# Substitutions in a nanobody against a SAM domain-containing protein

Our target is a SAM domain-containing protein from Clupeocephala: MLVLRPGEAFTVYHTSPTLSSLSKPVVLWTQQDVCKWLKKHCPHNYLTYVEAFSHHAITGRALLRLNGEKLERMGIVQETLRQEVLQQVLQLQVREEVRNLQLLSRSE

Our starting binder is a nanobody, numbered sequentially along its chain: QVQLQESGGGLVQAGGSLRLSCTTSGFTFGLTVDSWFRQAPGEEREFVGAINAGNGNTDYADSVKGRFTISRDNAKNTFYLQMNSLKTEDTAVYYCARFSLRRSGGVSPVWGQGTQVTVSS

This is the structural model for those sequences.
Amino acid sequence: MLVLRPGEAFTVYHTSPTLSSLSKPVVLWTQQDVCKWLKKHCPHNYLTYVEAFSHHAITGRALLRLNGEKLERMGIVQETLRQEVLQQVLQLQVREEVRNLQLLSRSE
Amino acid sequence: QVQLQESGGGLVQAGGSLRLSCTTSGFTFGLTVDSWFRQAPGEEREFVGAINAGNGNTDYADSVKGRFTISRDNAKNTFYLQMNSLKTEDTAVYYCARFSLRRSGGVSPVWGQGTQVTVSS
Repeated sequence: MLVLRPGEAFTVYHTSPTLSSLSKPVVLWTQQDVCKWLKKHCPHNYLTYVEAFSHHAITGRALLRLNGEKLERMGIVQETLRQEVLQQVLQLQVREEVRNLQLLSRSE
Repeated sequence: QVQLQESGGGLVQAGGSLRLSCTTSGFTFGLTVDSWFRQAPGEEREFVGAINAGNGNTDYADSVKGRFTISRDNAKNTFYLQMNSLKTEDTAVYYCARFSLRRSGGVSPVWGQGTQVTVSS
């Protein structure tokens, strides 16, 4: 069975010399930005992740709330695959939490 | 619940070096990011750097890049901040923190108690 792959977003992100969309706050990331991020940080298993993430319409807002239970419900049932992407999700969530803390400090 | 304790603070001359330690005790389930922050008098706590415990990736504030290095020793349940080429503006209370995933989504830190670093000219 031929399935429409998430490859439209995948193909767009392979060769772009400009990655300015990933420099914006994660809360503003579109599904395409999330796919670009997955390709950059989880390239080995990218197709597995992008299939699950696209099916569940994961944007930056959703990405900032992901955890292991949600990844399992999205169909990423192998613990090793979940742990790989969770390392990147955690790193991203911490970076955004730090950004928010520093913005609050400056607006004080 | 995990507990964090900093050590290694003190008085140091500008241009000098100092190594801070953060010893962790208790259990943290799952993946963590171990980090350092600092707070100068009258200022808010500012990010210094972090290390992802799972893959070793590091990140640093621009003000300390090239001078500060974070490392871990899993056998001692300790992570470190090596501070080189210290400047008077590095004077602050330094805090370690461990971020972990919440069940409700997002991350939350556990903080250490703080250690004073004073850089004299």

Every structure and outcome here is a computed view of the interface, not a lab result.

1. Against the starting design, our first reference, G54Y likely wins on binding. This CDR2 glycine only grazes target Q87, whereas tyrosine lies against both Q83 and Q87, and covering more of that helix plausibly explains the gain. Binder N52 also moves its hydrogen bond from Q87's backbone to its side chain. This mutant becomes the reference.

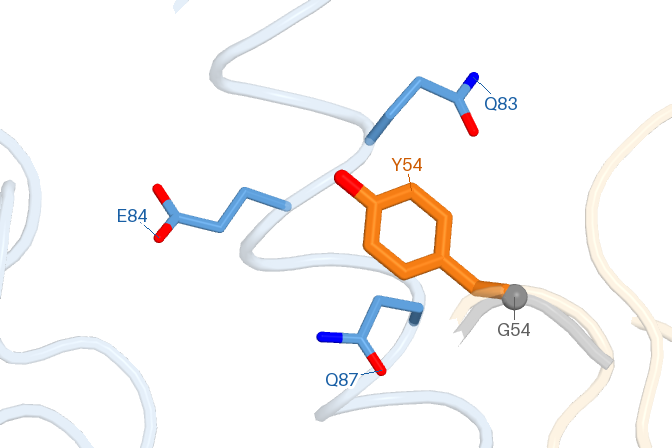
G54Y, with the old residue gray, the new one orange, and target Q83, E84 and Q87 blue. Here and below, any dashes link polar atoms that lie close in one sampled model; only those that persist from model to model count as bonds in the text.

2. When you put L101R into the binder, predicted affinity falls sharply. The CDR3 leucine sits against target L86 and L90, and the mutant cannot be placed reliably. Trading a hydrophobic contact for a charge may be the cost in this setting.

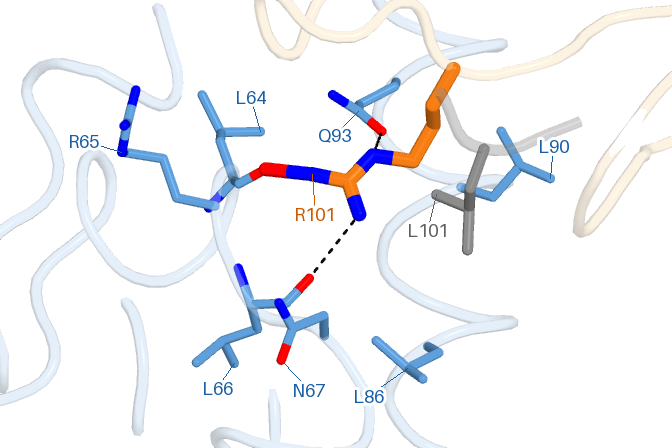
L101R near target L64, L66, L86, L90 and Q93.

3. Following T32M, F99W, S100V and G105Y, we expect the target to be bound far worse than by the reference. In CDR3, F99 rests on target V94, while the other three original residues only skim the surface. No dependable binding arrangement emerges, and we cannot single out a culprit among four enlargements.

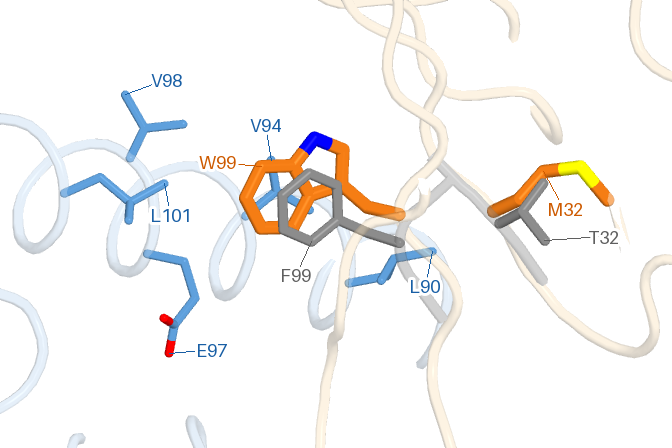
F99W and T32M near the target's L90, V94, E97 and V98.

4. Once V107L is introduced, the modelled interaction weakens greatly. This CDR3 valine contacts target Q93 and V94. Leucine adds just one carbon, yet the binder's placement becomes uncertain, perhaps because the loop as it stands accommodates the new shape poorly.

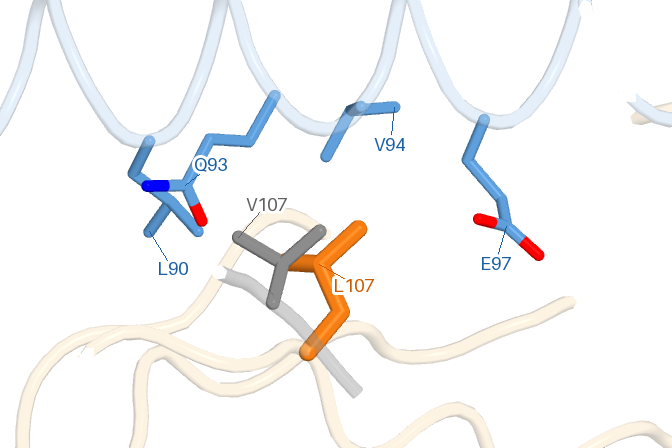
V107L beside target L90, Q93, V94 and E97.

5. V33I versus the reference: weaker predicted binding. In CDR1, isoleucine keeps valine's hydrophobic contacts with target L90 and V94 and also reaches Q91. The contacts don't explain the loss; touching more is no guarantee of improvement.

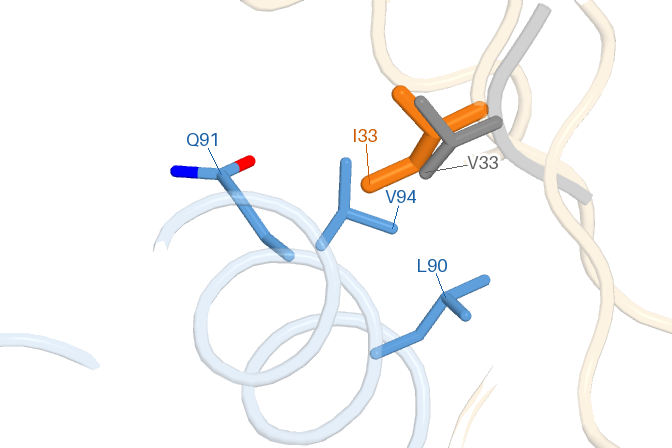
V33I beside target L90, Q91 and V94.

6. Let's talk about S104D. It is predicted to hurt binding badly. The CDR3 serine brushes target K70, so a negative charge might seem welcome. But the mutant has no trustworthy pose, and the cause remains unclear.

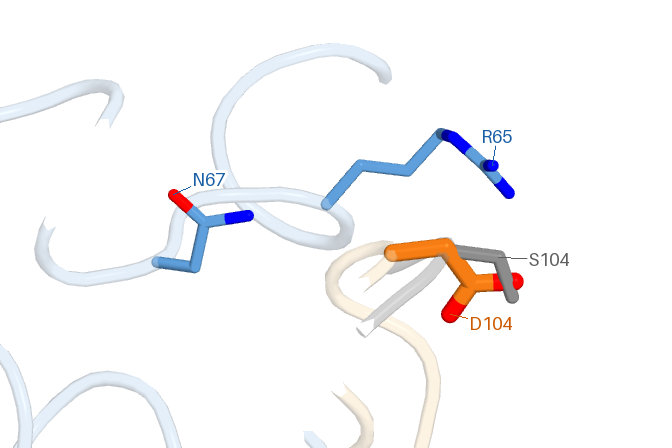
S104D near target R65 and N67.

7. Against the reference, the combination of L31F, V33S, N55H and D59E likely loses heavily on binding. In CDR1, position 31 gives up target Q83, L86 and Q87, and S33 retains little of valine's hydrophobic contact. In CDR2, H55 touches target Q87 without asparagine's hydrogen bond, while E59 preserves the salt bridge to target R95. The binder shifts, and its new contacts apparently cannot compensate.

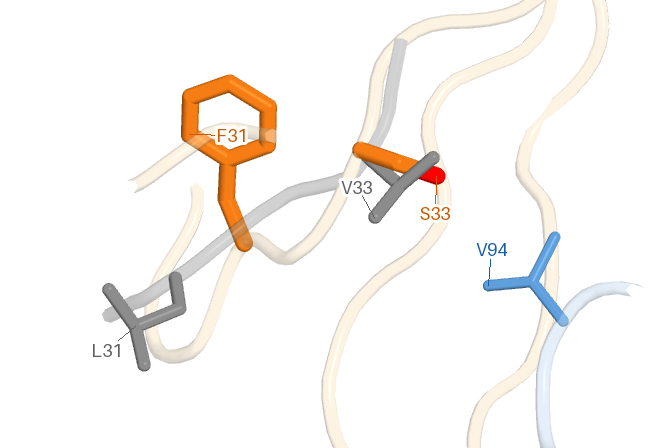
L31F and V33S near target V94, with the old binder laid onto the new pose.

8. When you put Y54R into the binder, computed affinity drops steeply. Tyrosine covers target Q83 and Q87, while arginine leaves the binding arrangement unresolved. A flat ring probably suits these uncharged glutamines better than a flexible, charged chain.

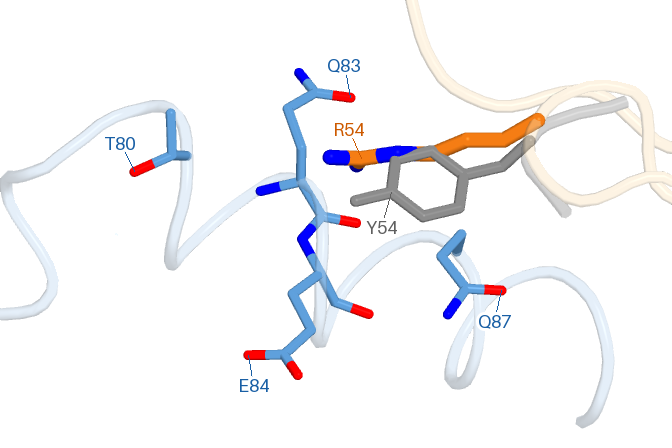
Y54R laid onto the earlier pose, near target T80, Q83, E84 and Q87.

9. Following Y54G, L101R, R103S and G106R, binding is expected to be far worse than the reference's. R101 finds a hydrogen bond to target Q93, but the tyrosine packing goes, as does binder R103's backbone bond to target N67. The new R106 finds no lasting partner. The pose shifts and binder D59 loses target R95, so several losses may contribute.

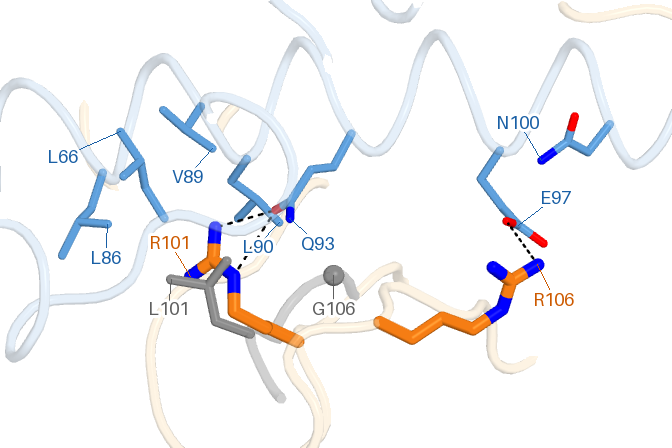
L101R and G106R near target L66, L86, L90, Q93 and E97.

10. Once N55Q is introduced, the predicted interaction weakens markedly. This CDR2 asparagine hydrogen-bonds to target Q87, whereas glutamine merely grazes target E84 and Q88. The longer side chain seems to misplace the same amide group, and new contacts to Q87 from binder T32 and N52 don't rescue it.

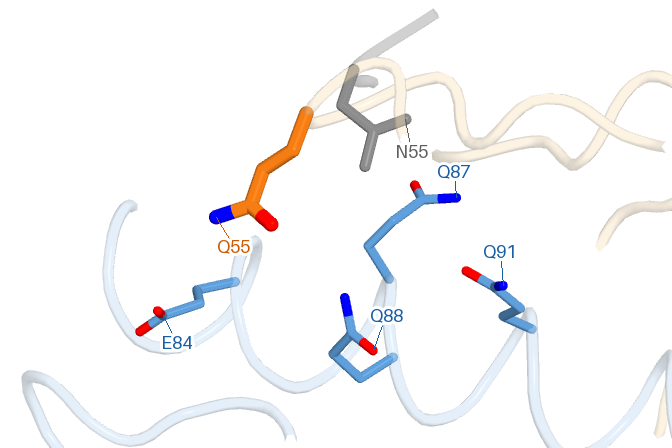
N55Q among target E84, Q87, Q88 and Q91.

11. G105W versus the reference: much weaker, by prediction. The CDR3 glycine passes lightly over target R65 and N67, and with tryptophan no convincing complex forms. The loop may need glycine's small size or backbone freedom.

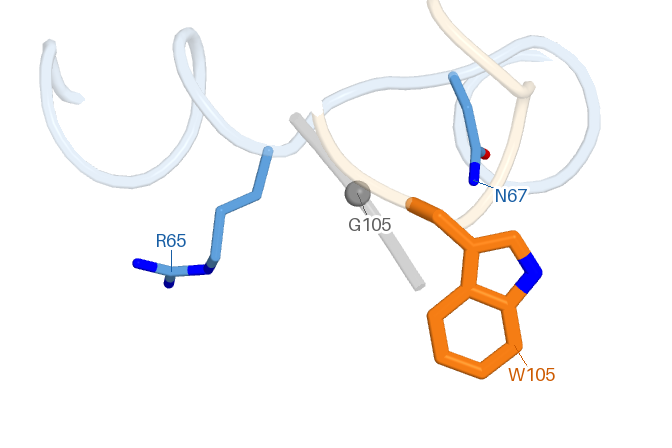
G105W laid onto the earlier pose, near target R65 and N67.

12. Let's talk about R102H. It hurts modelled binding. Arginine and histidine both make only glancing contact with target N67 from this CDR3 position, so direct contacts offer no explanation.

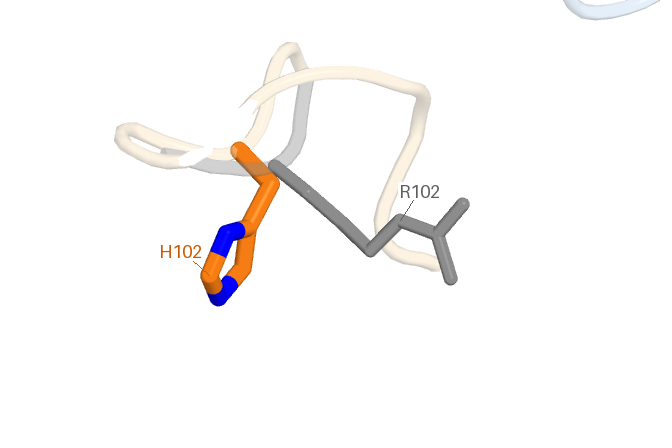
R102H, with no target residue close enough to draw.

13. Against the reference, R102Y likely loses on binding by a wide margin. Arginine hardly meets target N67, yet with tyrosine the binder has no reliable placement. Both ring replacements fare worse, which may reflect an effect on loop shape or charge.

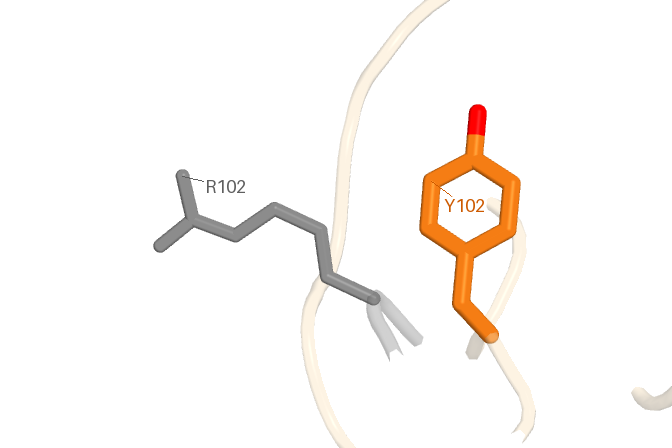
R102Y, with no target residue within drawing range.

14. When you put V33I, L101R, V107L and P109I into the binder together, predicted affinity rises. R101 replaces leucine's contacts at target L86 and L90 with packing along V89 and L90, and hydrogen-bonds to target Q93 and the backbones of L64 and L66. Binder I33 adds target Q91, while L107 and I109 reach target E97, which proline never steadily touches. Binder G105 gains a backbone bond to Q93, though binder N55 loses its bond to Q87. Three of these substitutions lose individually, so they may need one another or the removal of proline, which could let CDR3 resettle; P109I is never tested alone. All four join Y54 in the new reference.

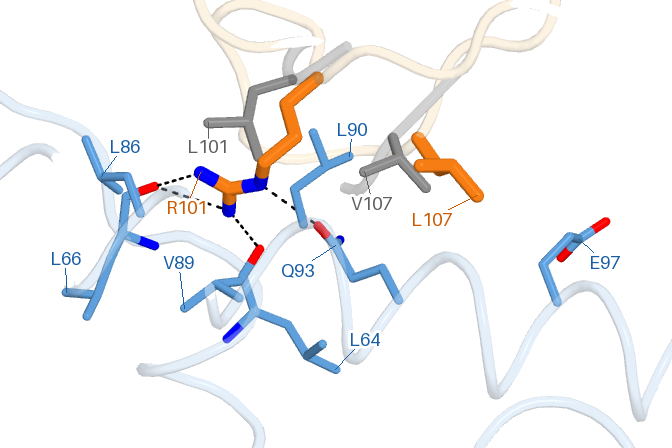
L101R and V107L among target L64, L66, V89, L90, Q93 and E97.

15. Following T32V, Y54G, S104D and I109P, we expect the target to be bound less well than by the reference. Binder positions 32 and 104 remain marginal contacts. The two reversions remove Y54's packing on target Q83 and Q87 and I109's on target E97, a plausible cause, though we cannot separate the effects.

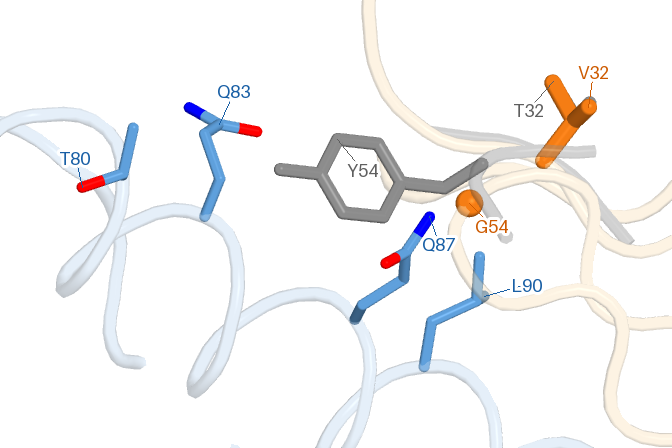
Y54G and T32V near target T80, Q83, Q87 and L90.

16. Once S104D is introduced alone, the modelled interaction persists essentially unaltered. Serine and aspartate both just brush target R65. A substitution that is very costly in mutant 6 is tolerated here, perhaps because CDR3 is better anchored. The reference keeps serine.

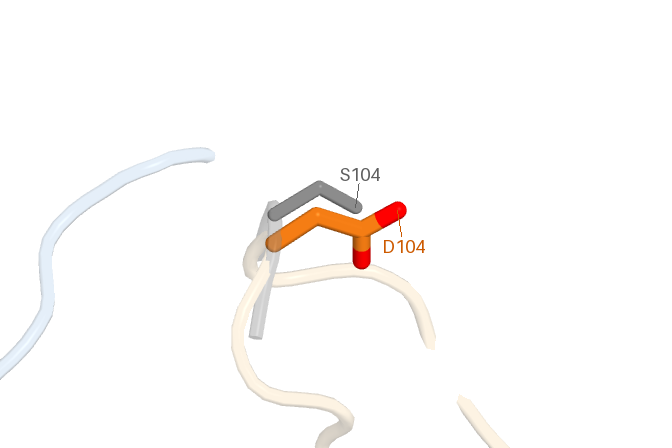
S104D, with no target residue near enough to show.

17. L107A versus the reference: far weaker computed binding. Leucine spans target Q93, V94 and E97, while alanine reaches only Q93. The binder shifts, R101 loses its bonds to target L64 and Q93, and binder G105 also lets go of Q93. Leucine's bulk therefore seems to brace the neighboring hydrogen bonds.

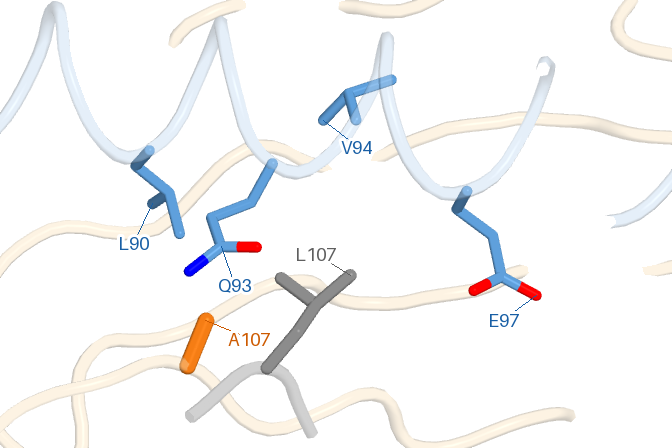
L107A beside target L90, Q93, V94 and E97.

18. Let's talk about F29S. It helps predicted binding. Neither phenylalanine nor serine at this CDR1 position touches the target consistently, so the contacts don't account for the gain. We carry it forward.

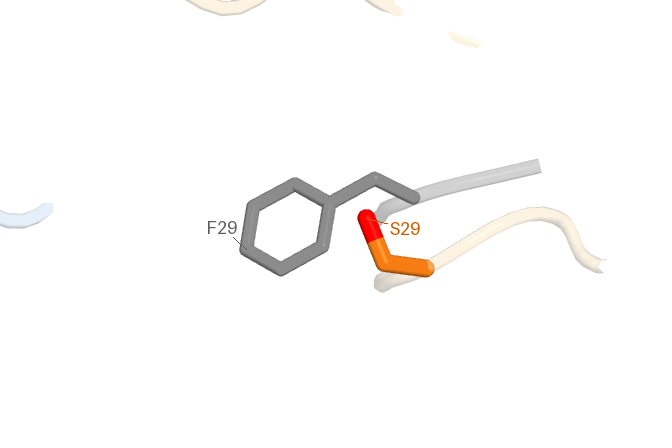
F29S, with no target residue close enough to appear.

The best design combines F29S, V33I, G54Y, L101R, V107L and P109I. It has a confidently modelled interface and is predicted to bind far better than the start: QVQLQESGGGLVQAGGSLRLSCTTSGFTSGLTIDSWFRQAPGEEREFVGAINAYNGNTDYADSVKGRFTISRDNAKNTFYLQMNSLKTEDTAVYYCARFSRRRSGGLSIVWGQGTQVTVSS

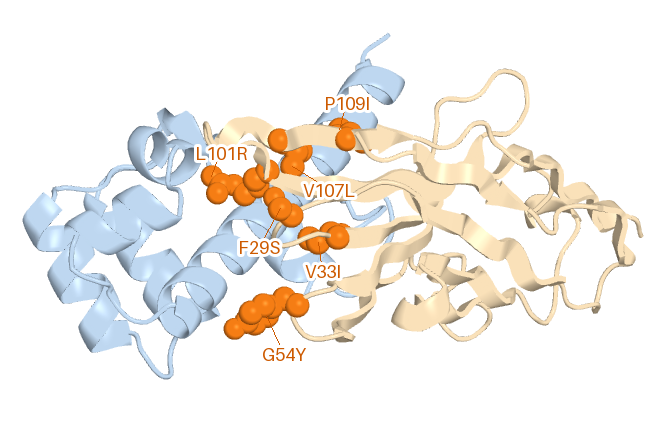
The final complex, with the target pale blue, the binder pale orange and the substituted side chains as orange spheres.

So what does this target want? The predictions favor a binder that covers its long helix. That means an aromatic ring at binder position 54 against target Q83 and Q87, aliphatic side chains at 31 and 33 over target L86, L90 and V94, and phenylalanines at 37, 47 and 99 on target V94 and V98. Binder N52 supplies an amide for hydrogen bonds to target Q87 and Q91.

In CDR3, they favor R101 linking that helix to the target backbone at L64 and L66, with hydrophobic L107 and I109 alongside, all adopted together with I33. Binder G105 offers its backbone to target Q93, and R103 pairs its positive charge with target E69.

They disfavor shrinking binder position 107 to alanine, placing arginine at 54, lengthening N55, and putting rings at 102 or 105. These preferences can depend on the surrounding sequence: a substitution predicted to weaken binding alone can still belong to a better combination.